Design review of a minibinder against the bacterial UPF0102 protein EDM80_01925

Target sequence: MFLLELIESVWDEVMARLRPRRRGASPTRARGDLAEDFALEFLLQQGFTLLARNLGDERGELDLVGRQRGFDGIVVVEVRARREGGLLAPREAVNRRKQRQVVKTARRLLPRHQLHGPLRFDIVGVWLNEQHKPVRAQRFESAFK

Starting binder sequence: SELKRRIAELKRRMYEIADVMKNLLQRINLVKRWLAYLYASADDSDGDPSKDPDVIEANIKLGELKAQLAAKLAELIATNDEYEAVKKAYEEAQ

Structure prediction before any mutation:
């Protein structure tokens, strides 16, 4: 009884978090979704647990929201794609205005979704090759406040 | 009691195993989406995506994740067997 209930809970929770890609999305949006998928797989290998993806409203959107093993709080992750061979670090690609916007959005949206606790803001950089295919990722923990 | 404490420990272990299984299932889904991308993006210059090194690597990763999931499921079942045995002993001691 308990075993079957637990297995069903695992299935239901995973299915609830698996959102279909938007149909008819532009090529640019499809490439962004792919980079975000690559970042999420990278994070999941490092003990990240996804709670929400593309959480937003008309005023702002959070790329990935989750928990990290070893941190007692909510981690908001911004995903930034860059062409391979560029010299700009992905952390530098999220300017102060964007950082403030993300923090404001998180403080507005997370309580509405019953996500409470200390906040941490990470950046994941995803490098794309000449065919716009993700080839590697790097994580910058506690990249901004 | 000691039996009641053991029941709580086993339940906690089962929840922890379930969390690992959730992670593995999410990663399996992402690898499947990556494979779908690779197949859809093939332009037929090679003629066979199944020989693409990226596809081969992704299929290896998929097999590894599925094996890990199967191992965790076996661990969950074994932990549940112990949980049921201890729960029965506790109920008989009441």
């Amino acid at each position: 009884m308990f075993l079957l209930e637990l297995i069903e809970s695992v299935w239901d929770e995973v299915m609830a978090r698996l959102r279909p890609r938007r149909r008819g999305a532009s090529p640019t949006r499809a490439r962004g979704d792919l980079a975000e998928d690559f970042a999420l797989e990278f994070l999941l290998q490092q003990g990240f647990t996804l709670l929400a993806r593309n959480l937003g409203d008309e005023r702002g959107e959070l790329d990935l929201v989750g928990r990290q093993r070893g941190f007692d709080g909510i981690v908001v992750v911004e995903v930034r794609a860059r062409r391979e061979g560029g010299l700009l670090a992905p952390r530098e690609a999220v300017n102060r205005r964007k950082q403030r916007q993300v923090v404001k959005t998180a403080r507005r949206l997370l309580p509405r979704h019953q996500l409470h606790g200390p906040l941490r803001f990470d950046i994941v950089g995803v490098w794309l090759n000449e065919q716009h295919k993700p080839v590697r990722a790097q994580r910058f923990e506690s990249a901004f406040k | 009691s000691e039996l009641k404490r053991r029941i709580a420990e086993l339940k906690r272990r089962m929840y922890e195993i379930a969390d690992v299984m959730k992670n593995l299932l999410q990663r399996i889904n992402l690898v499947k989406r990556w494979l779908a991308y690779l197949y859809a993006s093939a332009d037929d210059s090679d003629g066979d995506p199944s020989k693409d090194p990226d596809v081969i690597e992704a299929n290896i990763k998929l097999g590894e994740l599925k094996a890990q999931l199967a191992a965790k499921l076996a661990e969950l079942i074994a932990t549940n067997d112990e949980y049921e045995a201890v729960k029965k002993a506790y109920e008989e001691a009441q």

All structures and binding outcomes here were predicted by computer, and none was measured.

Step 1. The first swap was Asp54→Gln in binder helix 2, where the aspartate formed a salt bridge with target Lys133. The variant was predicted to show weaker binding than the starting design, which remained the current lead. Gln54 only grazed Lys133, and binder Trp34 lost contact with target Pro134. Giving up a charge pair with nothing gained in return probably accounted for the drop.

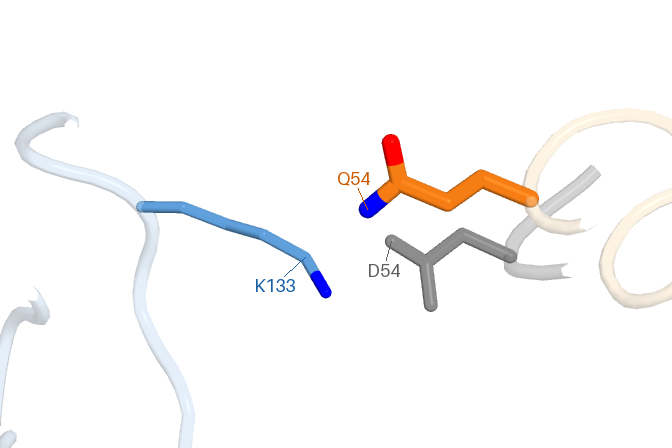
Binder Asp54→Gln beside target Lys133, with the old side chain gray, the new one orange and the target blue. The close-ups each come from a single predicted structure, whose polar contacts are dashed; the description keeps to bonds found in a majority of the models.

Step 2. Asn29→Tyr and Leu38→Tyr were made together in binder helix 1, where Asn29 rested against target Leu18 and Leu38 brushed target Lys133. Binding was expected to decrease relative to the current lead, and both swaps were dropped. The variant could not be placed reliably on the target. One ring or both may have been too bulky.

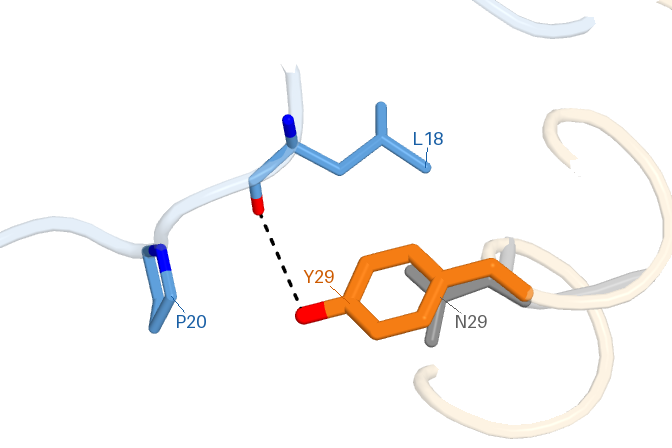
Binder Asn29→Tyr with target Leu18 and Pro20.

Step 3. Arg27→Gln replaced a helix 1 arginine that lay against target Glu41, Leu44 and Gln45 and formed a salt bridge with Glu41. Next to the current lead, the variant was modelled as binding far worse, and it was discarded. No dependable bound arrangement emerged. This lone swap suggested that arginine's reach, its charge or both mattered here.

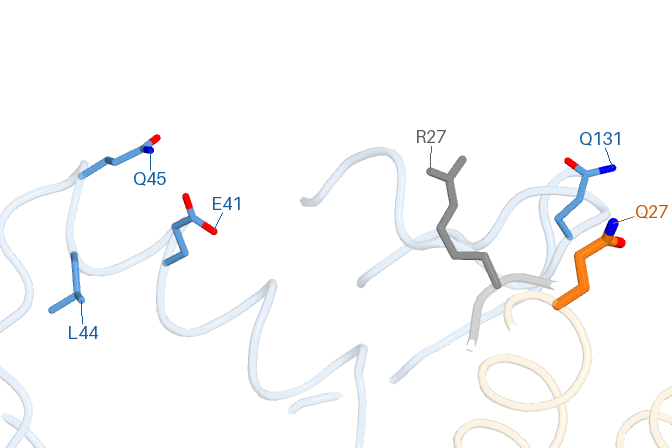
Binder Arg27→Gln with target Glu41, Leu44, Gln45 and Gln131.

Step 4. Trp34→Leu in helix 1 was paired with Asn80→Trp in helix 2. The original tryptophan covered target Leu34, Lys133 and Pro134, and the asparagine touched target Leu3. The variant was expected to bind more weakly than the current lead and was set aside. The binder's new leucine found no steady partner, while Trp80 still met Leu3. The binder shifted, bringing its Gln26 to target Leu44 and Leu50 but losing helix 1 contacts with target Phe2 and Val10. Either swap could have caused the shift.

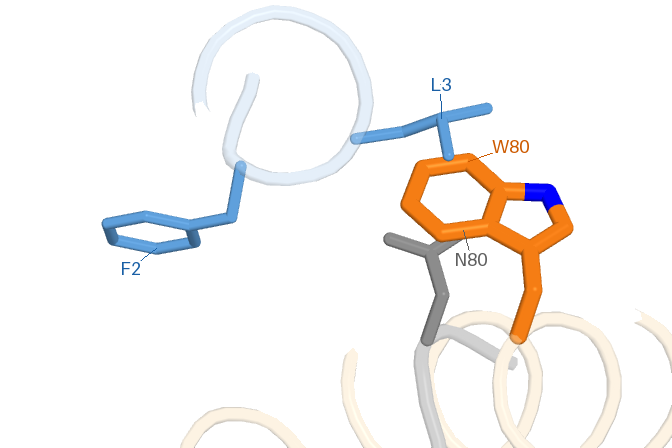
Binder Asn80→Trp with target Phe2 and Leu3.

Step 5. Ser41→Gln lengthened a helix 1 residue that had no consistent contact with the target. Predicted binding was on par with the current lead, and serine stayed. The glutamine just reached target Gln131 and Lys133, apparently too lightly to matter.

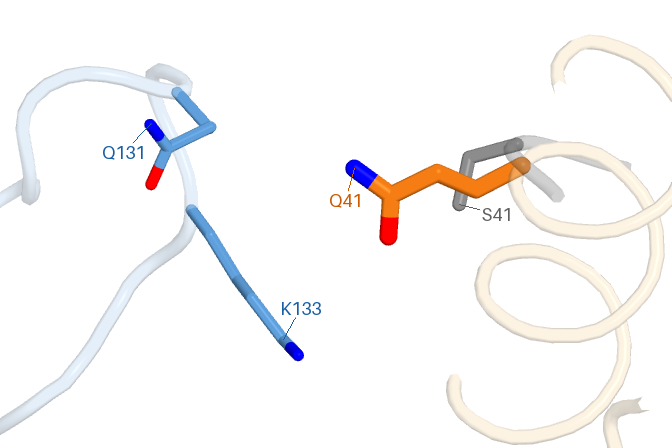
Binder Ser41→Gln with target Gln131 and Lys133.

Step 6. Helix 1 received Lys11→Arg, Met14→His, Leu25→Phe and Arg27→Glu. Lys11 had touched target Phe2, Met14 target Phe2, Leu3 and Leu6, and Leu25 target Val14, while Arg27 paired with target Glu41. Binding was expected to fall sharply relative to the current lead, so none was kept. The complex was too uncertain to yield contacts. Putting an acid beside Glu41 was a plausible cause, given step 3, but the other swaps may have contributed.

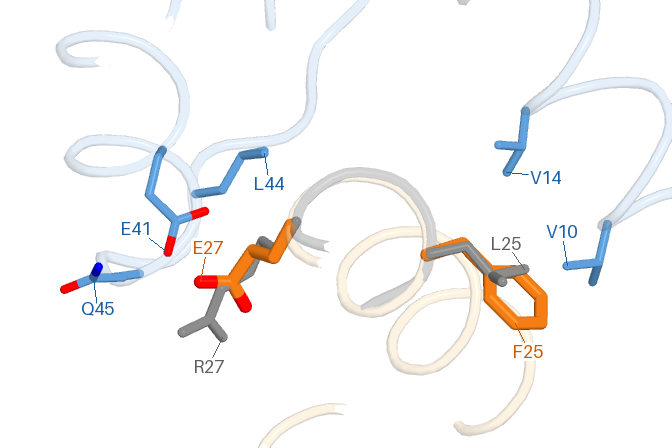
Binder Leu25→Phe and Arg27→Glu, laid onto the earlier design's pose, with target Val10, Val14, Glu41, Leu44 and Gln45.

Step 7. Tyr39→Leu and Ala42→Ser in helix 1 came with Asp54→Tyr and Lys61→His in helix 2. The first two sites made no steady target contact, Asp54 paired with target Lys133, and Lys61 skimmed target Glu41. The variant was predicted to bind better and became the current lead with all four swaps. Tyr54 lay on target Val135 and His61 hydrogen-bonded to Glu41, while Leu39 and Ser42 stayed uninvolved. Binder Gln26 and Val31 also reached target Val14 and Glu41, respectively, and binder Arg33 bonded to the backbone of target Arg19. These gains may have outweighed the lost salt bridge, though no single swap could be credited.

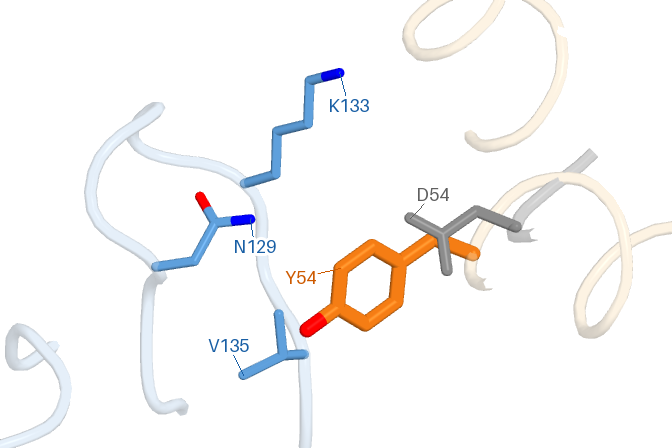
Binder Asp54→Tyr with target Asn129, Lys133 and Val135.

Step 8. Lys22→Asp, Arg27→Met and Arg33→Lys in helix 1 accompanied Glu84→Asp in helix 2. The three basic residues had formed salt bridges with target Glu13, Glu41 and Asp37, respectively, whereas Glu84 had no regular partner. The variant was expected to bind far more weakly than the current lead and was dropped. Its placement was unresolved, but removing positive charge opposite acidic target residues was a likely cost.

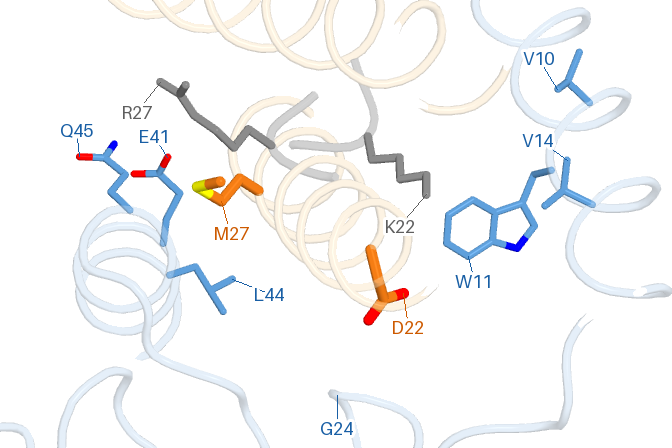
Binder Arg27→Met and Lys22→Asp with target residues including Val10, Val14, Glu41 and Leu44.

Step 9. Asn23→Tyr and Arg33→Met altered helix 1. Asn23 had hydrogen-bonded to the backbone of target Leu44, and Arg33 to that of target Arg19, besides pairing with target Asp37. The prediction was much weaker binding than for the current lead, which stood. No trustworthy complex resulted. Methionine could not supply arginine's polar bonds, and tyrosine may not have fitted asparagine's space, but their effects were not separated.

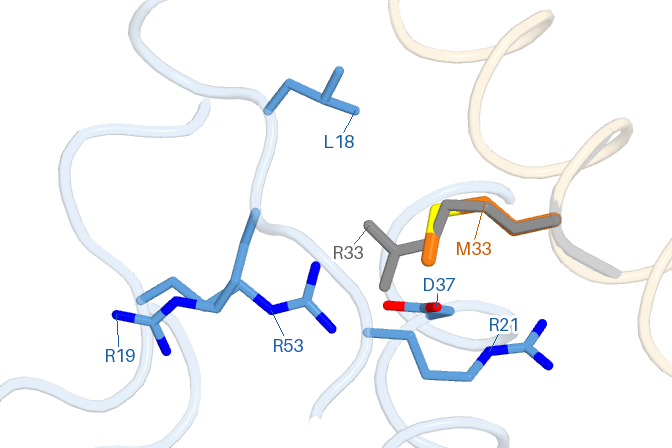
Binder Arg33→Met, laid onto the earlier design's pose, with target Leu18, Arg19, Arg21, Asp37 and Arg53.

Step 10. Tyr83→Phe removed the hydroxyl from a helix 2 residue that no longer touched the target consistently. Binding was expected to stay level with the current lead, and the swap was not adopted. Phe83 met target Phe2 and binder Leu25 met target Trp11, but the extra packing brought no evident benefit.

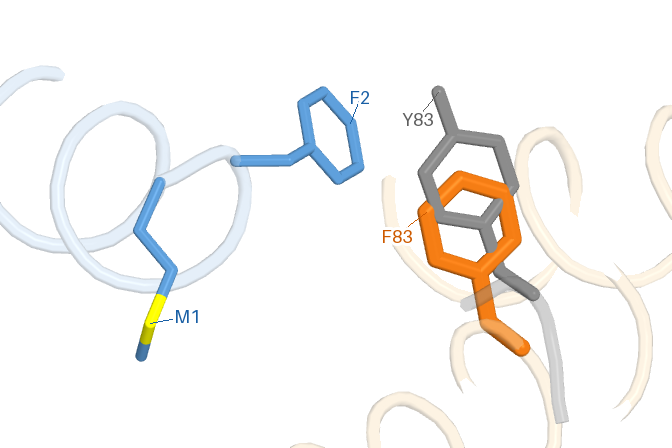
Binder Tyr83→Phe with target Met1 and Phe2.

Step 11. Asn80→Tyr enlarged the helix 2 residue that sat against target Leu3. Next to the current lead, the variant was computed to bind worse, and asparagine stayed. Tyr80 still touched Leu3 and binder Gln26 gained target Leu44, but binder Met14 left target Leu6 and binder Arg33 lost its bond to target Arg19. A large ring here may have disturbed the binder's seating, which would also fit step 4.

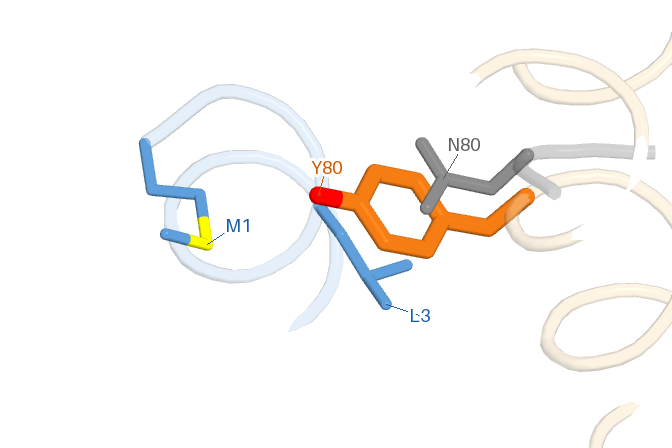
Binder Asn80→Tyr with target Met1 and Leu3.

Step 12. Met14→Tyr and Arg33→Lys in helix 1 joined Leu65→Met and Lys87→Leu in helix 2. Met14 had touched target Leu6, Arg33 engaged target Arg19, Arg21 and Asp37, Leu65 grazed target Glu41, and Lys87 had no steady partner. The variant was expected to bind much less tightly than the current lead and was discarded. Its contacts could not be assigned. Lysine may have failed to reproduce arginine's hydrogen bonding, although the other swaps clouded that inference.

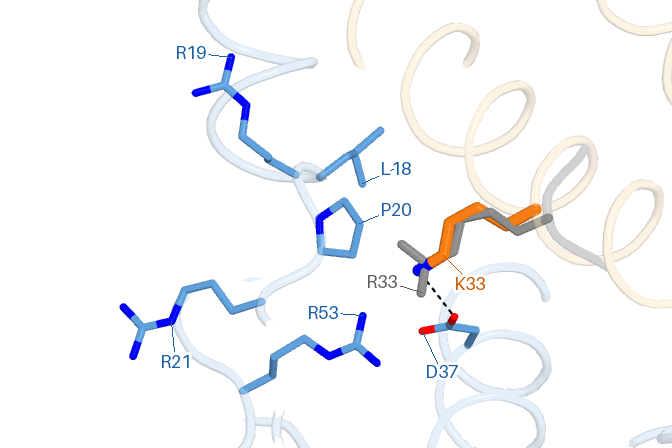
Binder Arg33→Lys with target Leu18, Arg19, Pro20, Arg21, Asp37 and Arg53.

Step 13. Trp34→Arg and Tyr83→Arg put an arginine in each helix. Trp34 had covered target Leu34, Lys133 and Pro134, while Tyr83 lacked a steady contact. The variant was predicted to show stronger binding and became the current lead. Arg34 lay against target Phe38 and formed a salt bridge with target Glu41, which binder Arg27 and His61 released. Arg83 only brushed target Phe2. Binder Tyr37 also bonded to the backbone of target His132, and binder Leu76 reached target Ile7. Arginine's ability to both pack and pair may have suited position 34, but neither swap was tested alone.

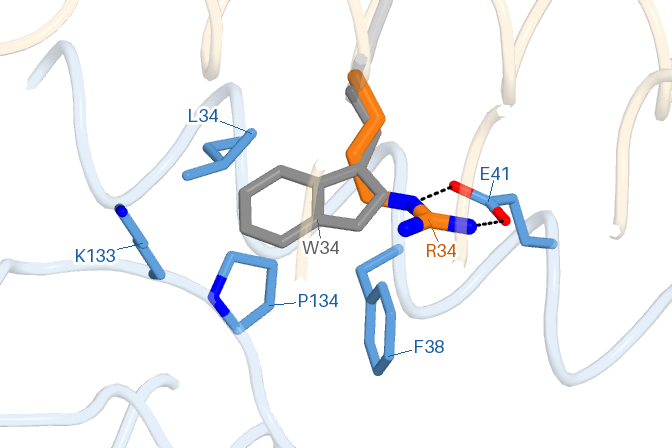
Binder Trp34→Arg with target Leu34, Phe38, Glu41, Lys133 and Pro134.

Step 14. Ser41→Gln was combined with Tyr54→Ser. Ser41 had skimmed target Lys133, and Tyr54 rested on target Lys133 and Val135. Binding was expected to decrease greatly relative to the current lead, and neither swap was kept. Gln41 found no stable contact, while Ser54 touched and hydrogen-bonded to Lys133 but missed Val135. Binder Tyr37 lost its bond to target His132, and binder Arg27 left target Gln45. This wider loosening may have been responsible.

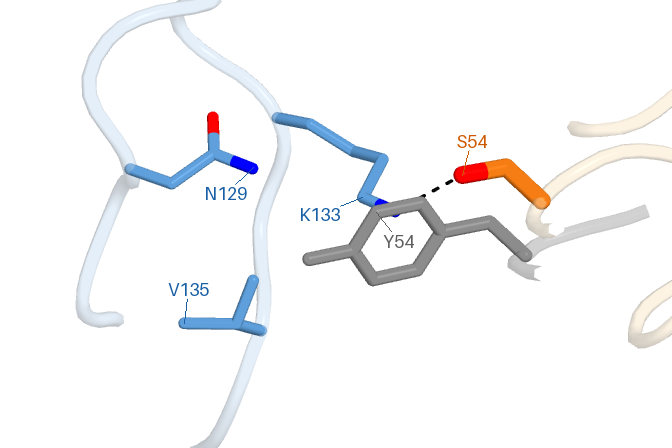
Binder Tyr54→Ser with target Asn129, Lys133 and Val135.

Step 15. Gln26→Met changed a residue midway along helix 1 that touched target Val14. The variant was modelled as binding better and became the current lead. Met26 nestled among target Val14, Leu18, Leu44 and Leu50. Binder Arg27 and His61 regained target Glu41, while binder Arg34 lost its salt bridge and binder Tyr37 its bond to target His132. A flexible nonpolar chain probably suited this greasy patch better than an amide, which is costly to bury.

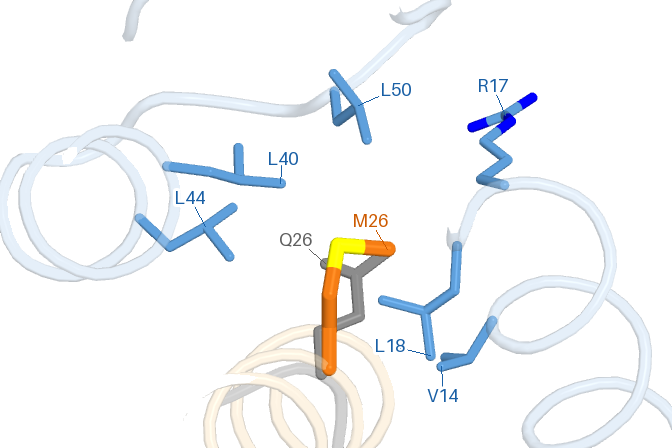
Binder Gln26→Met with target Val14, Arg17, Leu18, Leu40, Leu44 and Leu50.

Step 16. Tyr54→Ser was made alone, removing the helix 2 ring that lay on target Val135. The variant was expected to bind about as tightly as the current lead, which was retained. Ser54 made only glancing contact with target Asn129 and Lys133, and binder Tyr37 gained target Ala30. The contacts did not explain the contrast with step 14, where the binder carried Gln41 and lacked Met26.

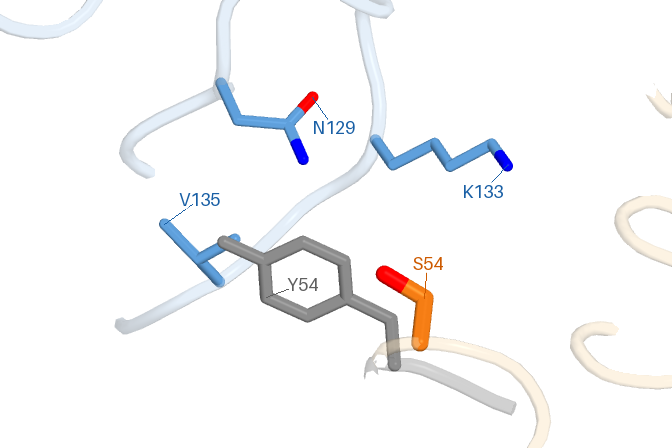
Binder Tyr54→Ser beside target Asn129, Lys133 and Val135.

The best design came from step 15 and carried Gln26→Met, Trp34→Arg, Tyr39→Leu, Ala42→Ser, Asp54→Tyr, Lys61→His and Tyr83→Arg. It was predicted to bind far better than the start, with a confidently modelled interface.

Final binder sequence: SELKRRIAELKRRMYEIADVMKNLLMRINLVKRRLAYLLASSDDSDGDPSKDPYVIEANIHLGELKAQLAAKLAELIATNDEREAVKKAYEEAQ

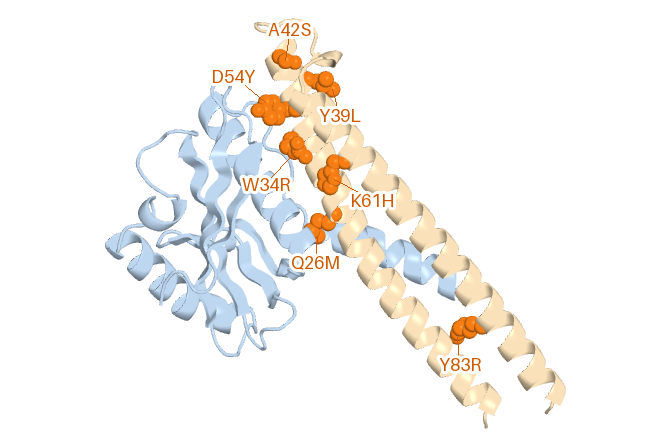
The final complex, with the target pale blue, the binder pale orange and side chains that differ from the start as orange spheres.

The predictions favored an interface carried mainly by binder helix 1. Its Met14, Tyr15, Ala18 and Leu25 covered the target's nonpolar stretch of Phe2, Leu6, Trp11 and Val14. The clearest single gain was a flexible hydrophobic residue at binder position 26, reaching target Val14, Leu18, Leu44 and Leu50.

They also favored long basic side chains at binder positions 22, 27 and 33, opposite target Glu13, Glu41 and Asp37. Only Arg27 was tested alone, and step 13 suggested that its value went beyond its salt bridge. Binder Arg34 near target Phe38 and binder His61 near target Glu41 were favored within combinations, while the need for tyrosine at binder position 54 appeared to depend on context. The predictions argued against replacing binder Arg27 or placing a large ring at binder position 80. Less certainly, they argued against replacing binder Arg33 or introducing tyrosines at binder positions 29 and 38 together.